The target is a DUF4426 domain-containing protein from Xanthomonadaceae.

Target sequence: MRKMPLSLALLLAACGSPPPQRRWLDRTGHAVRAANEDPTHGIRGHFVLMVRSIGQRHDLGYLNSETDYRHQTNLTIAMKTATMRQVAKRLGVEPGQLRGRRLVVLGQAQRMRIAFIDGQGRPTGKYYCQTHVRVEHPTLVEFAPD

Starting minibinder: MAEIKEEDGVYYLIYGPGIRMIFPDDIPLRFILRLARKAVKYFEEQGEKELAEAARRIAREIRRLIRRRR

Every structure and outcome here is computed, so the verdicts reflect predicted interface scores and not measured affinities.

What does V10L do in the binder's second strand? The substitution is computed to be unfavorable. Val10 rests against the target's Arg27, whereas the leucine candidate cannot be placed reliably on the target. Leucine is larger and less suited to strands than valine, which may matter, but the starting design stays the incumbent, the best so far.

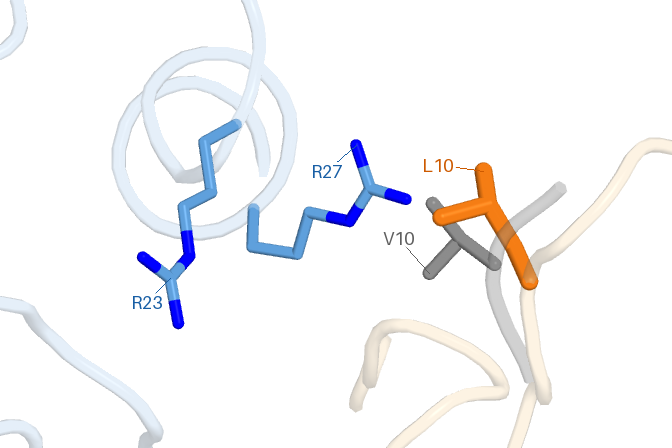
V10L is shown near the target's Arg23 and Arg27, with the old side chain gray, the new one orange and target residues blue. These views use one predicted model apiece and draw its polar contacts as dashes; some don't hold up in repeat predictions, and the text doesn't count them.

How does R20K fare in the third strand? It is predicted to leave binding about the same. Like arginine, lysine lies against the target's Ile43 and keeps a backbone hydrogen bond with the target's Arg44. The two long, positive side chains seem interchangeable, and Arg20 stays.

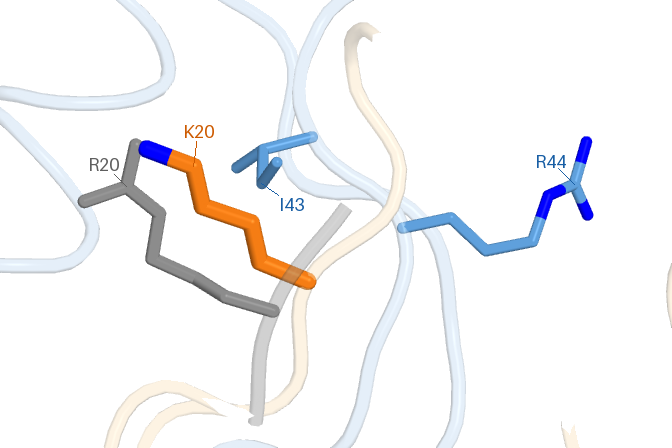
R20K is shown with the target's Ile43 and Arg44.

What about reversing a charge in the first strand with E7R? The score is essentially level, so the incumbent stands. Glu7 has no lasting contact with the target to lose, although the candidate's pose is too uncertain to reveal what arginine does.

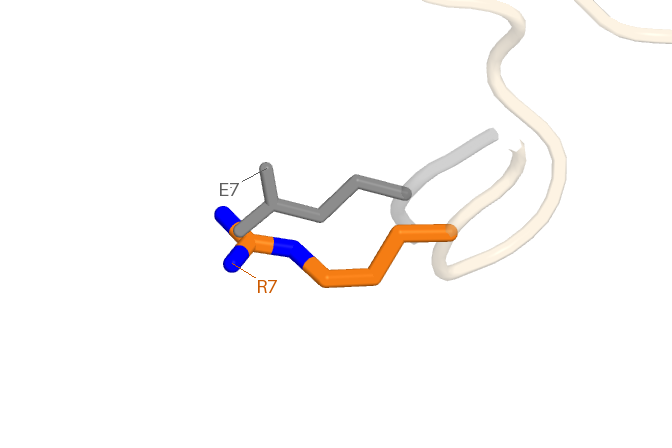
E7R is shown, with no target residue near enough to draw.

What if R20I is combined with L35Q in the binder's first helix? Together they are computed to be neutral and are not kept. The incumbent's Arg20 meets the target's Ile43 and Arg44, and its Leu35 packs against the target's His46 and Val104. No dependable pose emerges, and the substitutions could be individually harmless or could offset each other.

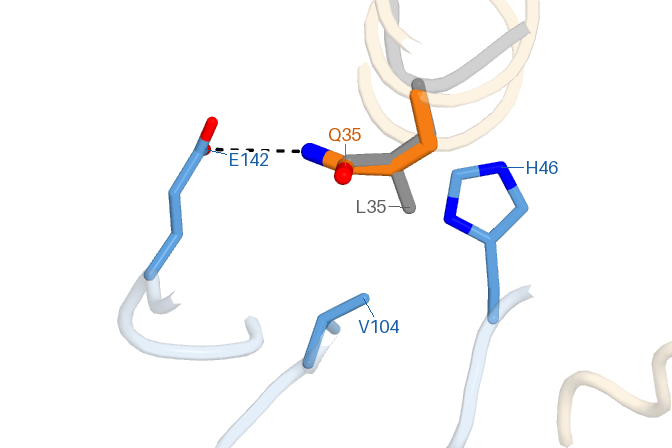
L35Q is shown with the target's His46, Val104 and Glu142.

How does that helix respond to K38P? Predicted binding hardly changes, and lysine stays. Lys38 forms a salt bridge with the target's Glu142 and a hydrogen bond to the backbone of its Thr139. Proline can do neither and tends to bend helices, so these contacts do not explain the tie, and the new pose is uncertain.

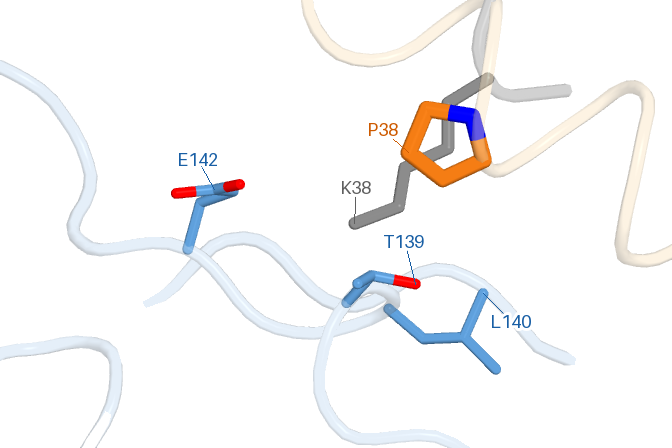
K38P is shown with the target's Thr139, Leu140 and Glu142.

What comes of pairing D8E, in a loop, with I22F, in the third strand? This candidate is superior by the score and becomes the incumbent. Glu8 gives up the salt bridge that Asp8 makes with the target's Arg23, while Phe22 lies against the target's Arg27 and His30, as isoleucine does. The binder's Tyr15 also gains packing against the target's Gly45 and His46, and its Leu51 against the target's Arg44. A broader ring may fill the site better, but neither substitution can be credited alone.

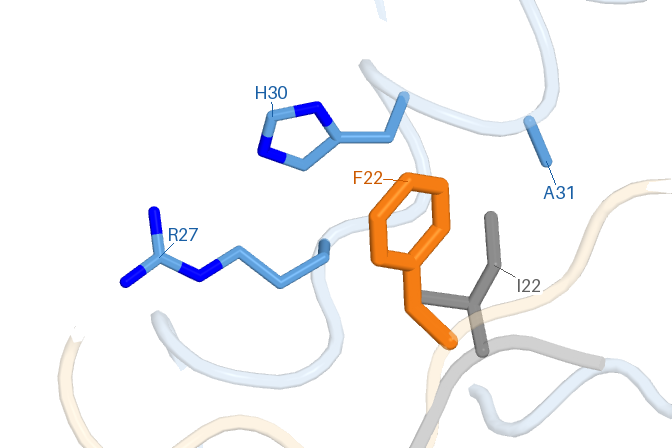
I22F is shown with the target's Arg27, His30 and Ala31.

What happens when L35K puts a positive charge in the first helix? It is predicted to diminish binding, so Leu35 remains. Lysine still lies against the target's His46 and Val104, but the binder shifts and its Tyr15 loses hold of the target's Gly45 and His46, despite some new contacts along the third strand. In this setting, the charge may sit beside nonpolar surface without a partner to compensate.

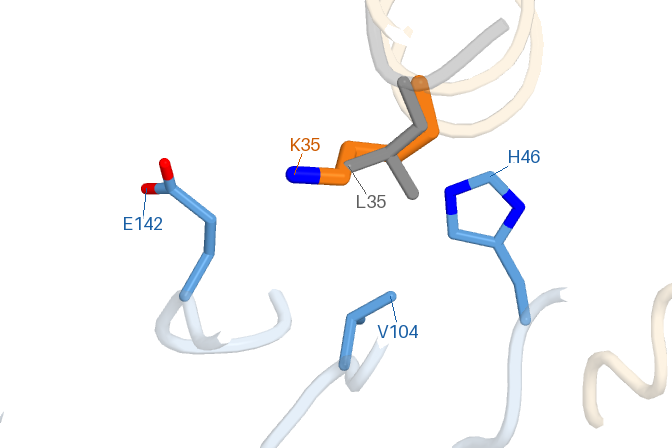
L35K is shown with the target's His46, Val104 and Glu142.

How does M21S, in the third strand, compare? It is computed to be favorable and is carried forward. Met21 packs against the target's Gly45 and His46, while serine hydrogen-bonds to both the backbone and the side chain of His46. The binder's Tyr15 lets go of this patch, but its Phe22 gains a backbone hydrogen bond with His46 and its Tyr12 bonds to the target's His30. A small polar residue plausibly lets the binder and target strands pair more closely.

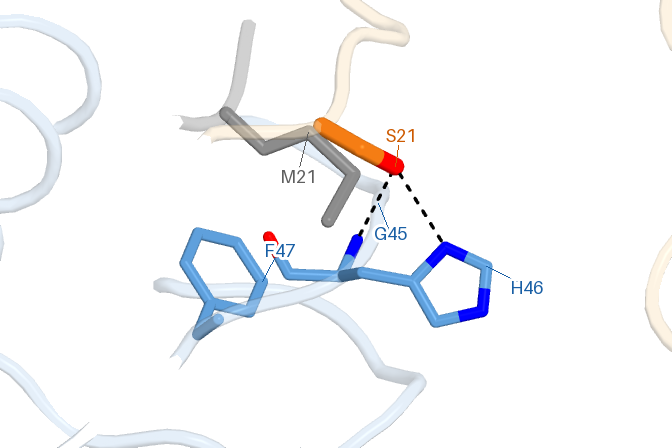
M21S is shown with the target's Gly45, His46 and Phe47.

What does I27M do in the loop after that strand? The candidate is inferior by the score and is dropped. Ile27 rests on the target's Arg102, whereas methionine reaches the target's Val48, Ala144 and Pro145. The added contacts do not account for the decline, though a flexible side chain may steady the loop less well than a branched one.

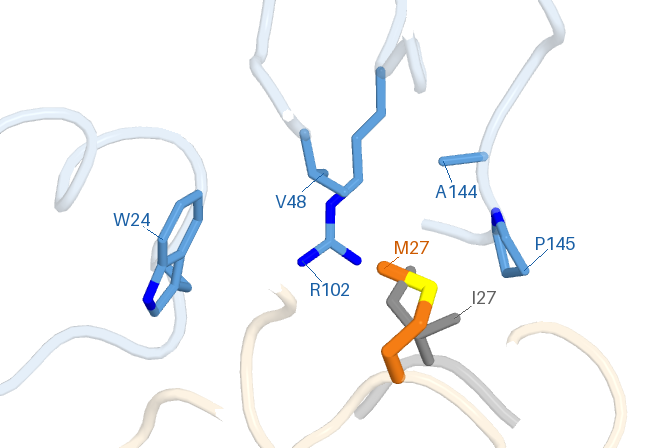
I27M is shown with the target's Trp24, Val48, Arg102, Ala144 and Pro145.

What is the effect of adding a hydroxyl with F22Y? The computed result is a tie, and phenylalanine stays. Phe22 nestles among the target's His30, Ala31, Ala34 and Phe47 and pairs with the backbone of its His46. Tyrosine retains only the His30 contact, and the binder's Arg34 loses a salt bridge to the target's Glu142. These losses leave the level score unexplained, although keeping an aromatic ring may be enough.

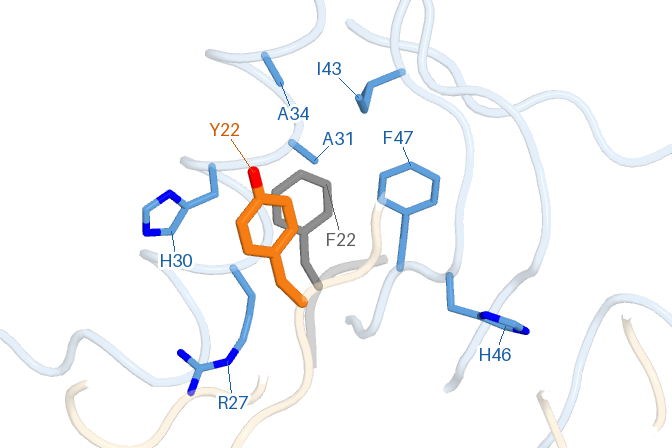
F22Y is shown with target residues including His30, Ala31, Ala34 and Phe47.

How does the loop substitution D26R turn out? This charge reversal is computed to be unfavorable, and Asp26 is retained. Aspartate forms a salt bridge with the target's Arg102, while arginine merely grazes the target's Trp24. Replacing a complementary charge with one that Arg102 would repel is the likely cost.

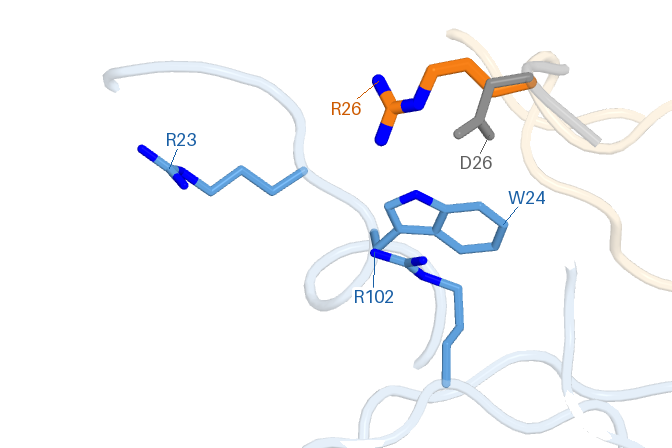
D26R is shown with the target's Arg23, Trp24 and Arg102.

Returning to position 22, what does F22N give? It is predicted to diminish binding and is set aside. Asparagine only brushes the target's Arg27, His30, His46 and Val48, without phenylalanine's snug fit or backbone hydrogen bond. Since tyrosine is tolerated, the site appears to prefer a large ring to a small amide.

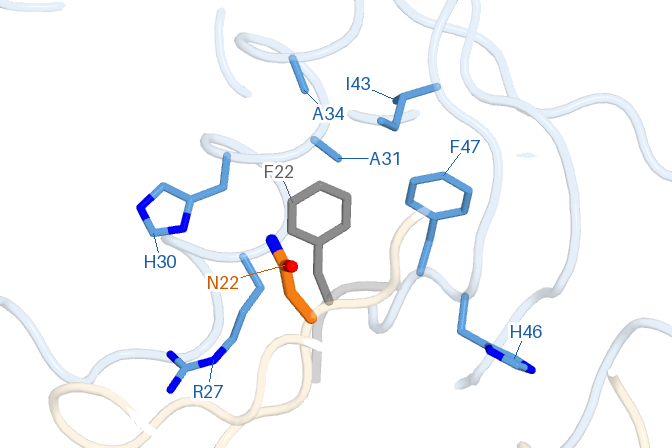
F22N is shown with target residues including Arg27, His30, His46 and Phe47.

What about F23N, one step along the strand? This candidate is far inferior by the score, so Phe23 stays. Its ring covers the target's His46 and Val48, and with asparagine no trustworthy pose is found. The loss of nonpolar bulk probably weakens an anchor and may also disturb the binder's own packing.

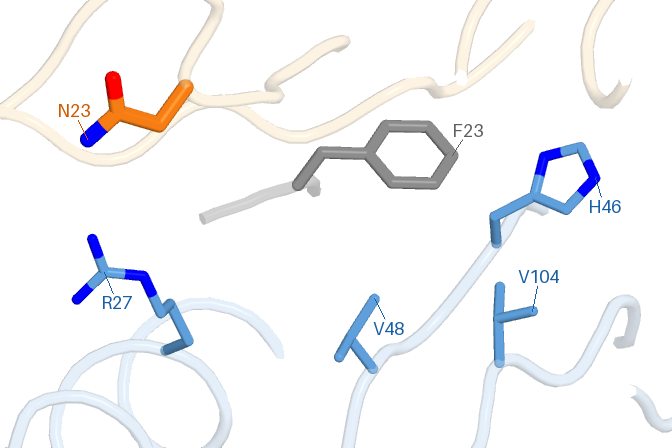
F23N is shown with the target's Arg27, His46, Val48 and Val104, with the candidate laid onto the earlier pose.

How do Y12P in the second strand and F43M in the first helix fare together? They are computed to be strongly unfavorable and are discarded. Tyr12 hydrogen-bonds to the target's His30, while Phe43 makes only glancing contact with the target's Arg44. The new pose is unreliable. Proline removes the hydroxyl and could disrupt the binder's sheet, but the loss of the Phe43 ring may contribute too.

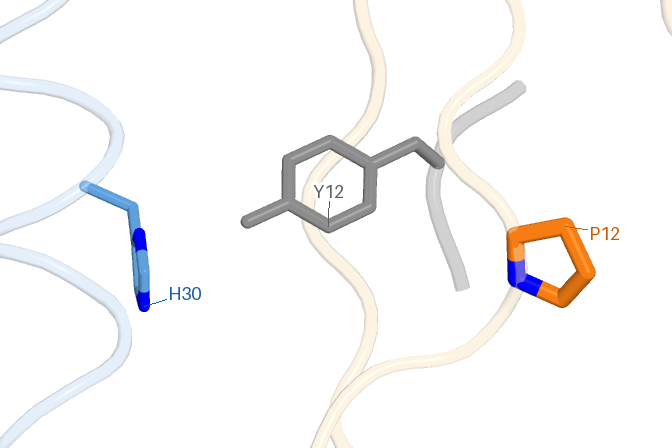
Y12P is shown with the target's His30.

What follows from S21Y in the third strand? The substitution is predicted to diminish binding, leaving serine in place. Tyrosine packs against the target's Gly45, His46 and Leu106 but lacks serine's hydrogen bonds to His46. The target's Arg44 also loses its backbone bond with the binder's Gly18 and its salt bridge with the binder's Glu48. As with methionine, bulk here seems to hinder close strand pairing.

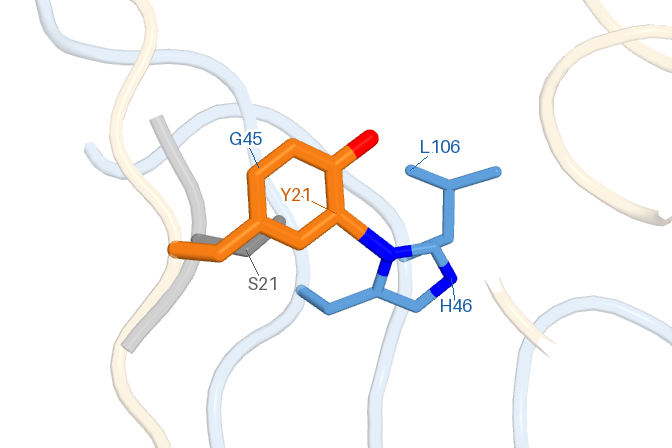
S21Y is shown with the target's Gly45, His46 and Leu106, with the old binder laid onto the new pose.

How does R20I do by itself? It is superior by the score and joins the incumbent. Isoleucine preserves the backbone hydrogen bond with the target's Arg44, though not arginine's packing against Ile43, and the binder's Glu8 and Val10 settle against the target's His30. Isoleucine's preference for strands may help, as may removing a positive charge, which lysine retains, from an arginine-rich surface. The earlier tie involves L35Q and a different background, so it need not conflict.

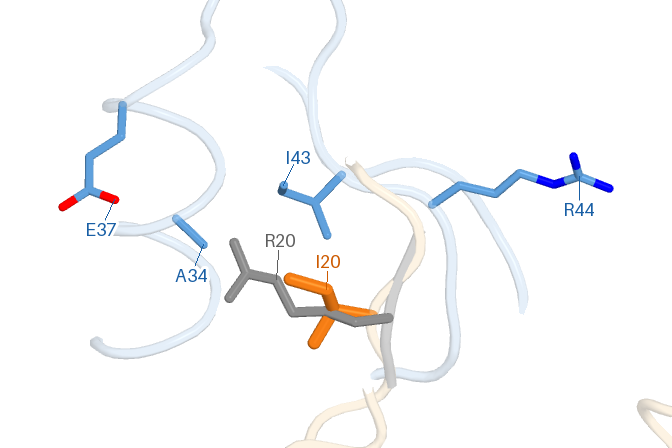
R20I is shown with the target's Ala34, Glu37, Ile43 and Arg44.

What happens with F22P and P24R together in the third strand? The pair is predicted to diminish binding sharply and is not adopted. Pro22 keeps none of phenylalanine's contacts, and Arg24 meets the target's Leu25, whereas Pro24 rests on its Arg27 and Val48. The binder shifts, and its Glu8, Val10 and Tyr12 leave the target's His30. Losing the ring and backbone pairing at 22 is a plausible cause, though Arg24 may share responsibility.

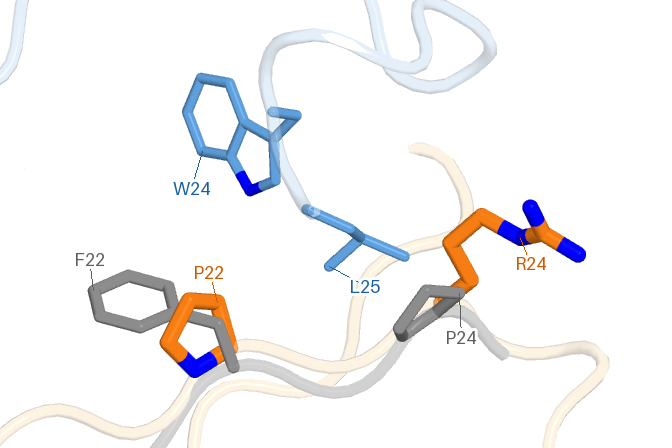
F22P and P24R are shown with the target's Trp24 and Leu25, with the old binder laid onto the new pose.

And how does I20P compare? It is computed to be highly unfavorable, and Ile20 remains. Proline only skims the target's Ile43 and Arg44, and the backbone bond to Arg44 disappears. As the binder moves, its Gly18 loses a bond to Arg44 and its Ser21 one to the target's His46. Unlike arginine, lysine and isoleucine, proline has no backbone NH, which probably breaks the strand pairing.

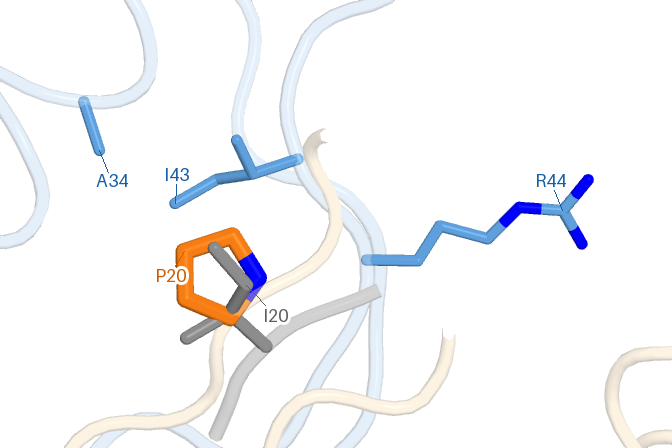
I20P is shown with the target's Ala34, Ile43 and Arg44.

What does L35K do in a binder that now carries Ser21 and Ile20? It is predicted to boost binding greatly and is kept. Lysine leaves the target's Val104, stays against its His46 and forms a salt bridge with its Glu142, a bond absent from the earlier attempt. The binder's Ile20 also gains packing against the target's Ile43, its Glu7 against His30 and its Phe31 against Glu142. The remodelled strand may position the helix so that the charge finds a partner, which would explain why one substitution gives opposite results.

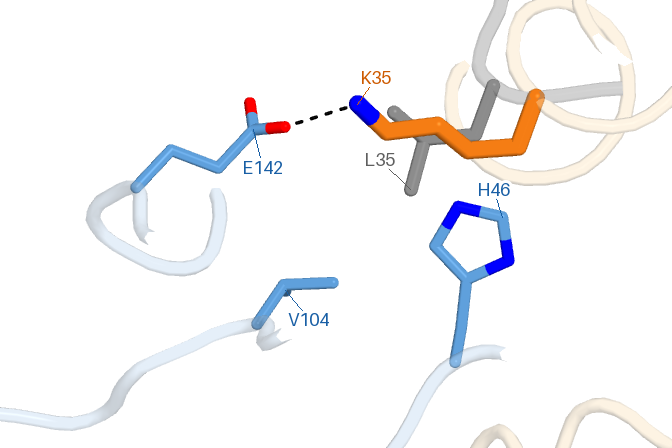
L35K is shown with the target's His46, Val104 and Glu142.

This candidate is the best overall. It carries D8E, R20I, M21S, I22F and L35K, is far superior to the start by the score, and has a confidently predicted interface.

Final minibinder: MAEIKEEEGVYYLIYGPGIISFFPDDIPLRFILRKARKAVKYFEEQGEKELAEAARRIAREIRRLIRRRR

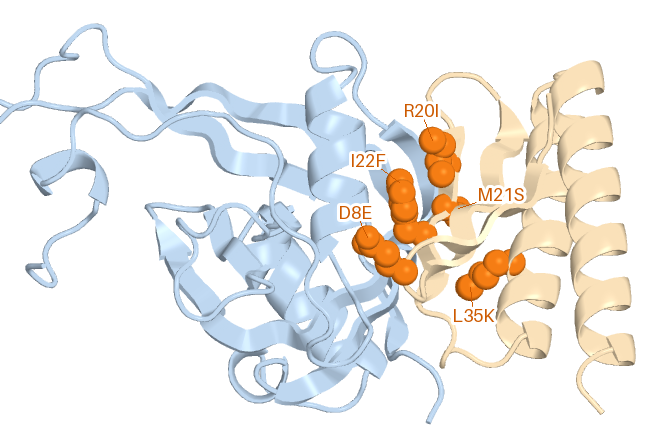
The final complex is shown with the target pale blue, the binder pale orange and side chains that differ from the start as orange spheres.

For this target, the predictions favor a binder strand that pairs with the backbone of the target's Arg44 and His46, through binder positions 18 to 22. Isoleucine does best among the residues tried at 20, and a small hydrogen-bonding serine at 21. Position 22 suits an aromatic ring among the target's His30, Ala31, Ala34, Ile43 and Phe47, and position 23 a phenylalanine over its His46 and Val48.

Around that strand, the favored binder meets the target's His30 with Glu7, Glu8, Val10 and Tyr12, and its Pro145 with Ile27, Pro28 and Phe31. It offers an acid at 26 to the target's Arg102 and a lysine at 35 to the target's Glu142, the latter helping only once Ser21 and Ile20 are present. The predictions argue against proline in the pairing strand at 20 and probably 22, bulk at 21, small polar residues at 22 or 23, a positive charge at 26, and longer replacements for Val10 or Ile27.